Variants of a minibinder against a Brumimicrobium DUF2007 domain-containing protein

The target is a DUF2007 domain-containing protein from Brumimicrobium.

Target sequence: MWKKIKDWIQKILPNNTEFEKNRLVYRTSQSHLASIMKLKLEEEGIQVILINKMDSSYNNFGQIELYVHQNDVIRAKYIIEKPHE

Starting binder sequence: GPPTPQEQQDIREMEAMIRKNKRKIAKDEEALRRMRKAGNPENKKMIRKTEKALGLYKGVNTINRLLMRSIRYGDEAAFAQAMAAIPALDAFAN

Modelled complex:
Amino acid sequence: MWKKIKDWIQKILPNNTEFEKNRLVYRTSQSHLASIMKLKLEEEGIQVILINKMDSSYNNFGQIELYVHQNDVIRAKYIIEKPHE
Amino acid sequence: GPPTPQEQQDIREMEAMIRKNKRKIAKDEEALRRMRKAGNPENKKMIRKTEKALGLYKGVNTINRLLMRSIRYGDEAAFAQAMAAIPALDAFAN
Repeated sequence: MWKKIKDWIQKILPNNTEFEKNRLVYRTSQSHLASIMKLKLEEEGIQVILINKMDSSYNNFGQIELYVHQNDVIRAKYIIEKPHE
Repeated sequence: GPPTPQEQQDIREMEAMIRKNKRKIAKDEEALRRMRKAGNPENKKMIRKTEKALGLYKGVNTINRLLMRSIRYGDEAAFAQAMAAIPALDAFAN
């Protein structure tokens, strides 16, 4: 009985949390820079999660963070650090 | 009667799964809080995925607790509840 239930559980549960698969690659306090960088990453086919790290009364001035899937981290950092495109 | 050696091993596996899922629940609840506070509509898809994952982790933990109670105490009502919850959680997953 338990073996069958365990096998079913393994089929329905994700192996990792969805957010846990994502890594921080860019942080800024300026929303327009976050938007520009998000677009640049998306143009290269990278999905981006944008969140505000700080619970602040200054919604426009909080820390903004960009996360990408762990498989995209190296490529994302290369794109972010490439100043001539 | 008391749990057989196999049932004791099954309980240990259920407990380990509950602990693992509790850590994942905590991480996902924190991630949801951050994504919701950001108020960014672009996070909507990840929020839905995270909410679904939370429902699955919590549902599985509920089923495992009922199964352990069934084994430890011979609780037939707990077993019936676990068996009823399985198809409901499966439908939620799909």

All structures and changes in binding described here are computed predictions, not measurements.

The first mutant, A38S/F79W, is predicted to bind about as well as the starting design. In binder helix 1, Ala38 rests against target Ile51, whereas serine hydrogen-bonds to the backbone of target Leu50. In helix 3, Trp79 lies against target Met1, which phenylalanine only grazes, and binder Arg33 gains a salt bridge to target Asp55. These contacts bring no net advantage, and the starting design remains the running best.

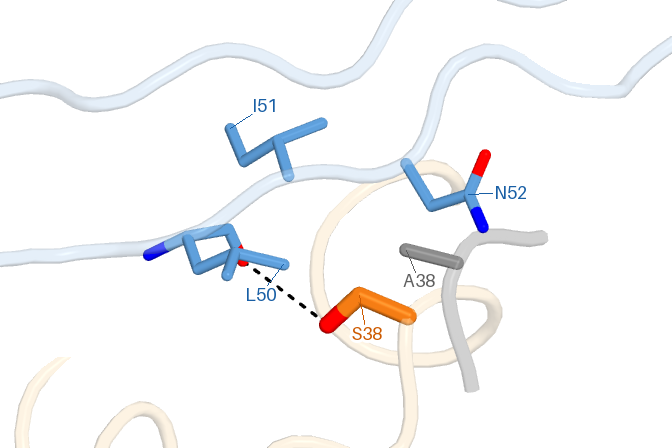
A38S is shown with target Leu50, Ile51 and Asn52, with the old side chain in gray, the new one in orange and target residues in blue. Only one of the repeated predictions is pictured each time, with dashes for its possible hydrogen bonds; the text follows the consensus of the predictions, so the two can differ.

K37E/L89V leaves the modelled interaction essentially unchanged. Reversing the charge at binder position 37 removes a salt bridge to target Asp55. In helix 3, the shorter Val89 keeps leucine's contact with target Trp8 but no longer reaches Ile12. Neither lost contact appears essential.

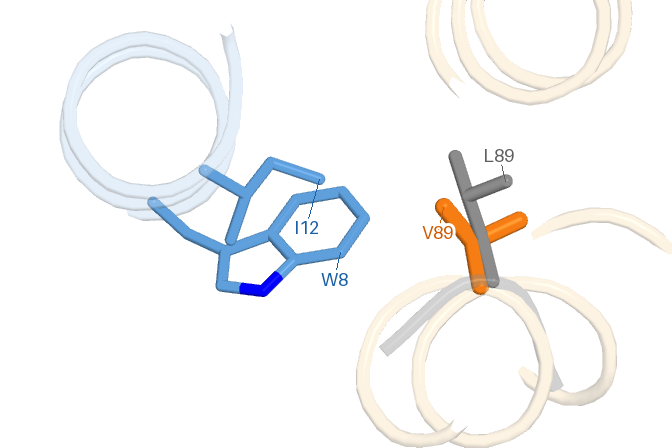
L89V is shown beside target Trp8 and Ile12.

E42W/I86F comes out behind the running best in the prediction. Glu42, in binder helix 2, originally pairs with target Lys38, while Ile86 in helix 3 sits against target Ile5 and Trp8. The mutant cannot be placed reliably on the target, so its contacts offer no explanation. Either aromatic ring might be hard to accommodate, but their effects cannot be separated.

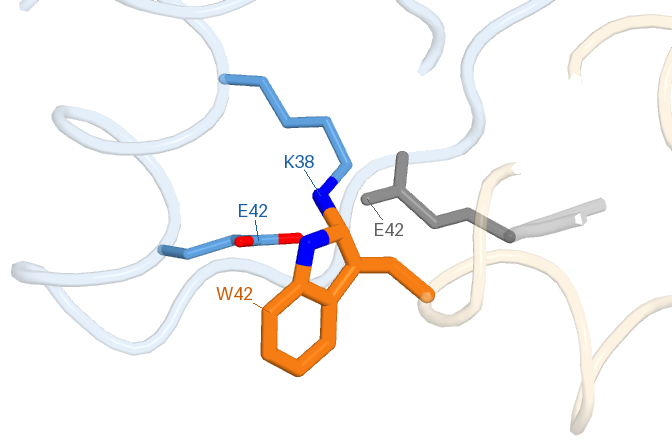
Binder mutation E42W is shown with target Lys38 and Glu42.

D28G is predicted to be harmless. Asp28 in binder helix 1 touches and hydrogen-bonds to target Thr17, whereas glycine only brushes target Phe19. Nearby contacts rearrange: binder Lys27 loses its salt bridge to target Glu20, for example, while binder Lys49 gains one to target Glu18. Such exchanges may offset the missing side chain.

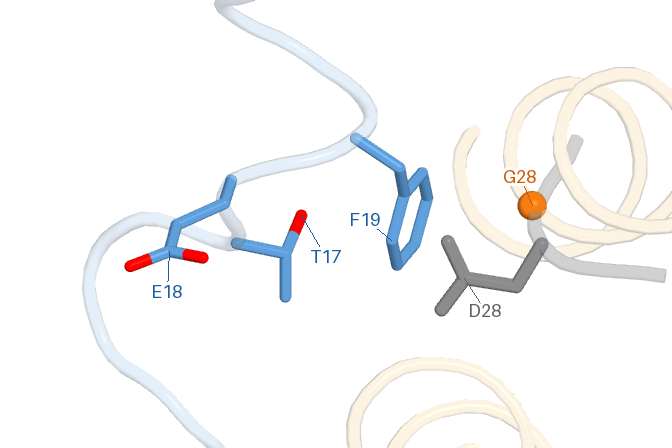
D28G is shown with target Thr17, Glu18 and Phe19.

With E42H, the expected affinity stays about the same. The binder gives up its salt bridge to target Lys38, and the histidine instead hydrogen-bonds to the target's own Glu42. One polar interaction seems to stand in for the other.

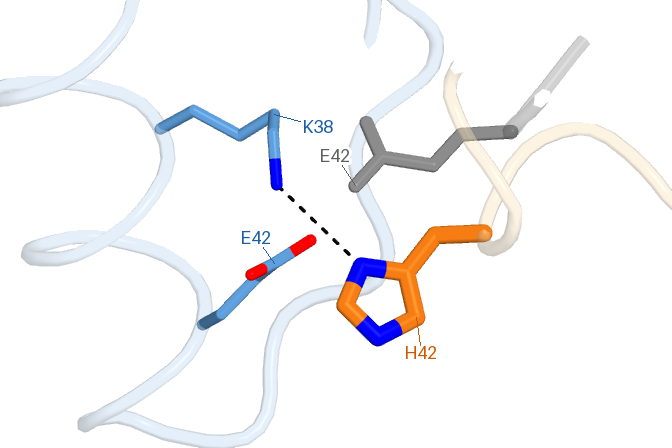
Binder mutation E42H is shown near target Lys38 and Glu42.

The mutant M14T/K27H underperforms in silico. Both positions lie in binder helix 1, where Met14 contacts target Trp2 and Lys27 forms a salt bridge with target Glu20. Threonine is shorter and less suited to a helix, and histidine is mostly uncharged, so either mutation could be responsible. The mutant's modelled placement is too uncertain to show what happens to those contacts.

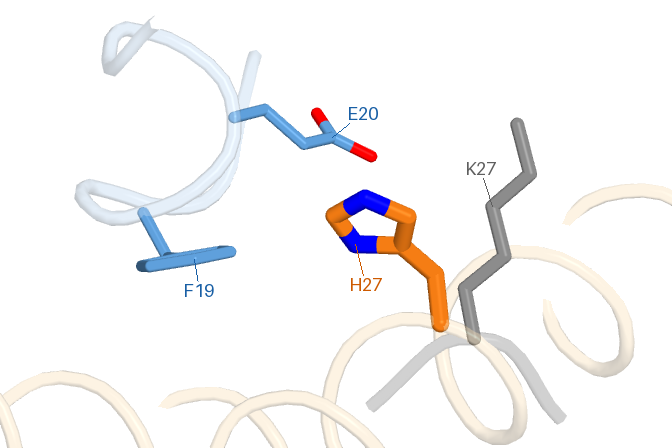
K27H is shown alongside target Phe19 and Glu20.

E13Q makes little difference to predicted binding. Glutamine at this helix 1 position preserves glutamate's packing and hydrogen bond with target Trp2, but cannot keep the salt bridge to target Lys6. Binder Lys24 also loses its hydrogen bond to the backbone of target Asn15. The charge at position 13 therefore looks dispensable.

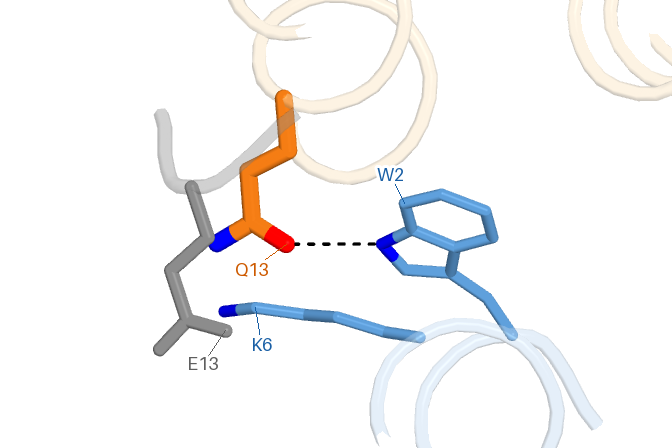
E13Q is shown with target Trp2 and Lys6.

F79Y comes out level with the running best in the prediction. Tyrosine extends this helix 3 side chain by a hydroxyl and turns a glancing contact with target Met1 into a fuller one. As with the earlier tryptophan, covering the target's first residue seems to add little.

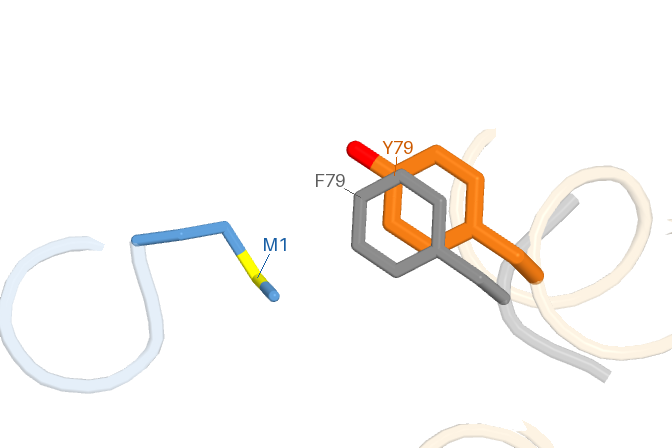
F79Y is shown next to target Met1.

D10E/M46F is expected to have no appreciable effect on affinity. In binder helix 1, Glu10 lies against target Trp2 just as aspartate does. In helix 2, Phe46 retains methionine's contact with target Ile49 but not that with Glu18. Each mutation conserves the general character of its side chain, which may explain the tolerance.

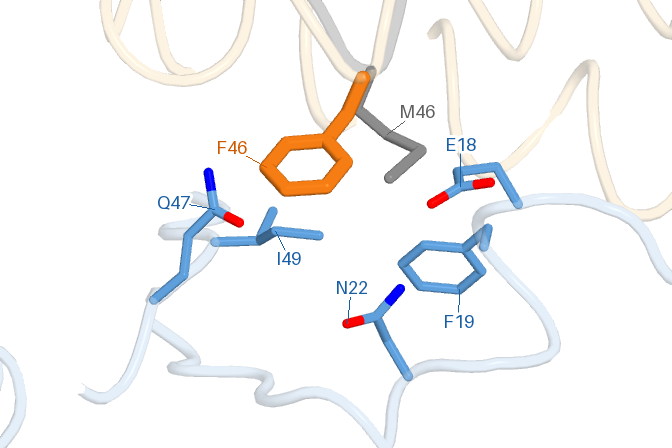
M46F is shown among target Glu18, Phe19, Asn22, Gln47 and Ile49.

The charge reversal E30K is neutral in silico. Neither glutamate nor lysine at this helix 1 position makes a persistent contact with the target, consistent with a site that is indifferent to charge. The starting design is still the running best.

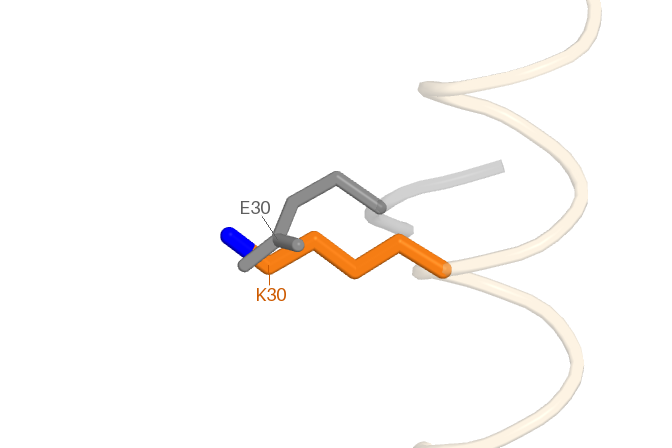
E30K is shown with no target residue close enough to be drawn.

With A31L/N40D, the modelled interaction gets stronger. Leu31 in binder helix 1 keeps alanine's contact with target Phe19 while offering more hydrophobic surface. In the following loop, Asn40 only skims target Leu50, whereas Asp40 forms a salt bridge with target Lys38. Binder Arg33, Lys37 and Ala38 gain contacts with target Asp55, Asn52 and Leu50, respectively, although target Thr17 loses its hydrogen bond to binder Asp28 and its contact with binder Tyr57. The benefit could come from packing, charge pairing or both, and both mutations are carried forward.

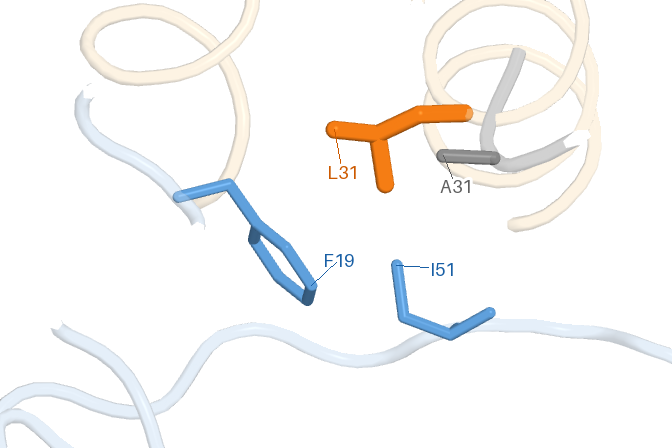
A31L is shown with target Phe19 and Ile51.

E42G, added to that design, outperforms it in silico. With binder Asp40 now paired to target Lys38, binder Glu42 has no salt bridge and lies close to the like-charged target Glu42. Glycine removes this carboxylate and makes only marginal contact with target Gln47 and Val48. Binder Met35 also settles against target Ile49, and binder Asp40 against Lys38. Relief of repulsion is a plausible cause; the earlier replacements at this position differed in that they removed a glutamate that still had a partner. Gly42 joins the running best.

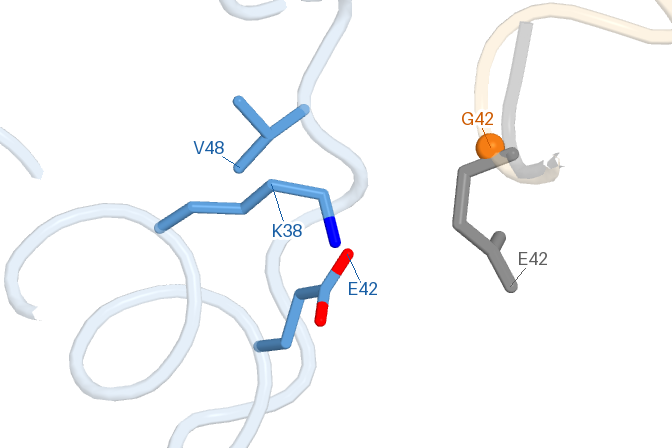
Binder mutation E42G is shown with target Lys38, Glu42 and Val48.

D90E is predicted to be neither helpful nor harmful. The longer side chain in binder helix 3 still touches target Trp8 but loses aspartate's hydrogen bond to it, and binder Ala93 loses contact with target Ile12. These interactions appear to matter little, and Asp90 is retained.

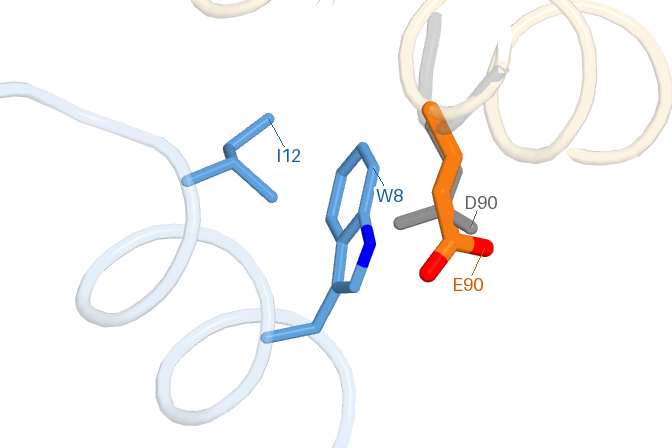
D90E is shown beside target Trp8 and Ile12.

For M17W, computed binding is on a par with the running best. Met17 in binder helix 1 contacts target Trp2 and Ile9, and tryptophan extends this patch to target Gln10 and Leu13. A close approach between the positive charges of binder Arg34 and target Lys53 also disappears. The contacts do not explain why no gain follows, and the mutation is not kept.

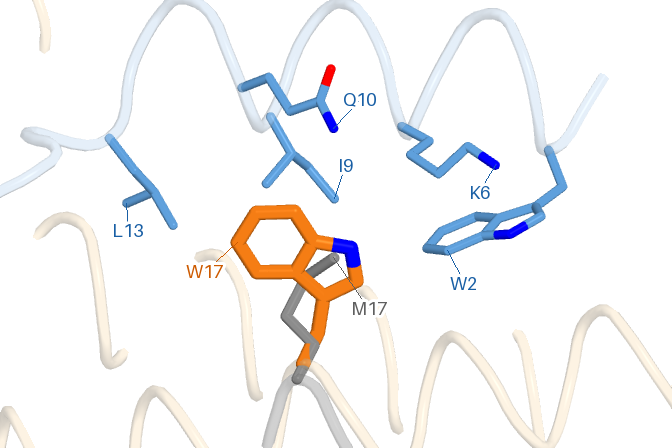
M17W is shown among target Trp2, Lys6, Ile9, Gln10 and Leu13.

K24N/L31F is expected to enhance affinity. In binder helix 1, Leu31 contacts only target Phe19, whereas Phe31 reaches target Glu18, Phe19, Asn22, Ile49 and Ile51, spanning helix and strand residues. Binder Asn24 rests on target Thr17 in place of lysine's hydrogen bond to the backbone of target Asn15. Binder Asp28 gains a hydrogen bond to the backbone of target Glu18, while binder Arg34 loses its contacts with target Asn52 and Lys53. A better fit of the ring in this largely hydrophobic site is a reasonable explanation, though neither mutation is tested alone. The pair enters the running best.

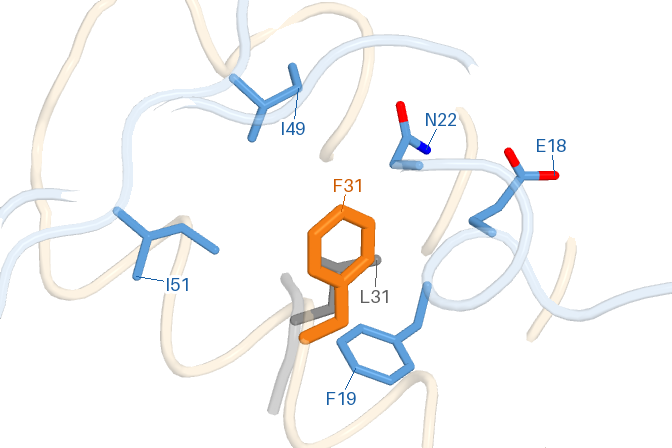
L31F is shown with target Glu18, Phe19, Asn22, Ile49 and Ile51.

N21S/N43F falls far behind in the prediction. Position 21 in binder helix 1 scarcely reaches target Leu13 with either side chain. In helix 2, however, Asn43 hydrogen-bonds to the backbone of target Leu50, a strand residue, and phenylalanine trades that bond for contact with target Ile49. Binder Phe31, Met35 and Ala38 also lose contact with target Asn22, Ile49 and Leu50, respectively. This suggests that the bulky ring removes a polar anchor and disturbs the surrounding fit, although Ser21 may contribute. Neither mutation is kept.

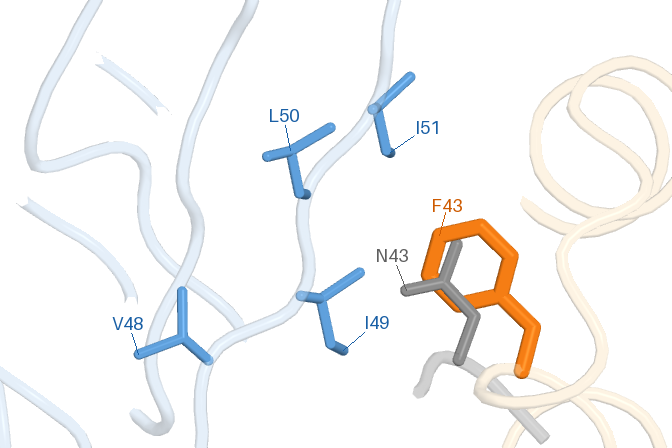
N43F is shown against target Val48, Ile49, Leu50 and Ile51.

K27R is expected to reduce affinity. Like lysine, arginine at this helix 1 position contacts target Thr17 and forms a salt bridge with target Glu20. The contacts thus do not account for the difference, and binder Lys27 stays.

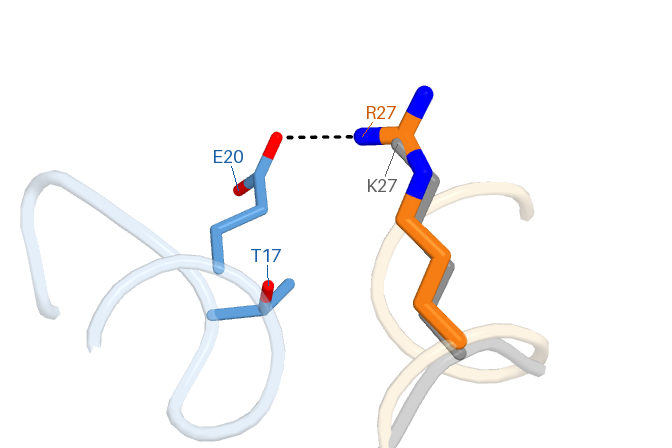
K27R is shown with target Thr17 and Glu20.

The best design overall carries K24N/A31F/N40D/E42G relative to the starting binder. It comes out far ahead of the start in the prediction, and its interface is modelled with confidence.

Final binder sequence: GPPTPQEQQDIREMEAMIRKNKRNIAKDEEFLRRMRKAGDPGNKKMIRKTEKALGLYKGVNTINRLLMRSIRYGDEAAFAQAMAAIPALDAFAN

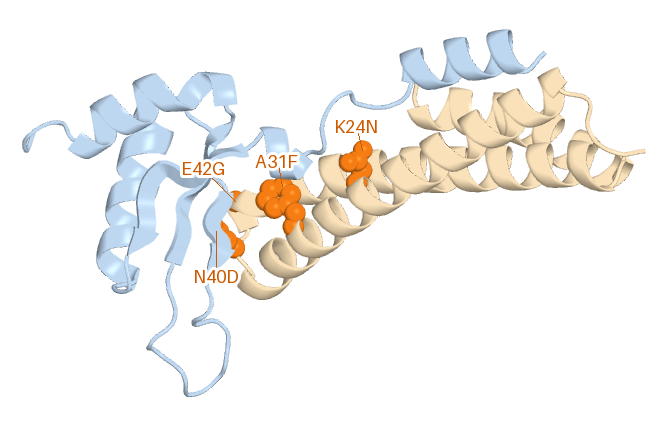
The whole final complex is shown with the target in pale blue, the binder in pale orange and the side chains that differ from the start as orange spheres.

The predictions favor a binder that covers two hydrophobic areas of this target. On the target's N-terminal segment, Trp2, Ile5, Trp8, Ile9, Ile12 and Leu13 meet mostly nonpolar side chains, including binder Met14, Met17, Leu56, Val60, Ile63, Leu67, Ile86 and Leu89. Extra bulk at binder position 17 or 79 brings no predicted benefit. Around target Phe19, Ile49 and Ile51, the favored arrangement is an aromatic ring at binder position 31, assessed together with Asn24 and supported by Met35, Ala38 and Met46.

Beside that second area, the predictions favor asparagine at binder position 43 to bond with the target backbone, an acidic residue at 40 facing target Lys38, and, with that pair in place, glycine rather than glutamate at 42. Lysine is preferred to arginine at binder position 27, opposite target Glu20. The predictions also argue against E42W/I86F, M14T/K27H and especially N21S/N43F, although in each case the penalty can be assigned only to the pair.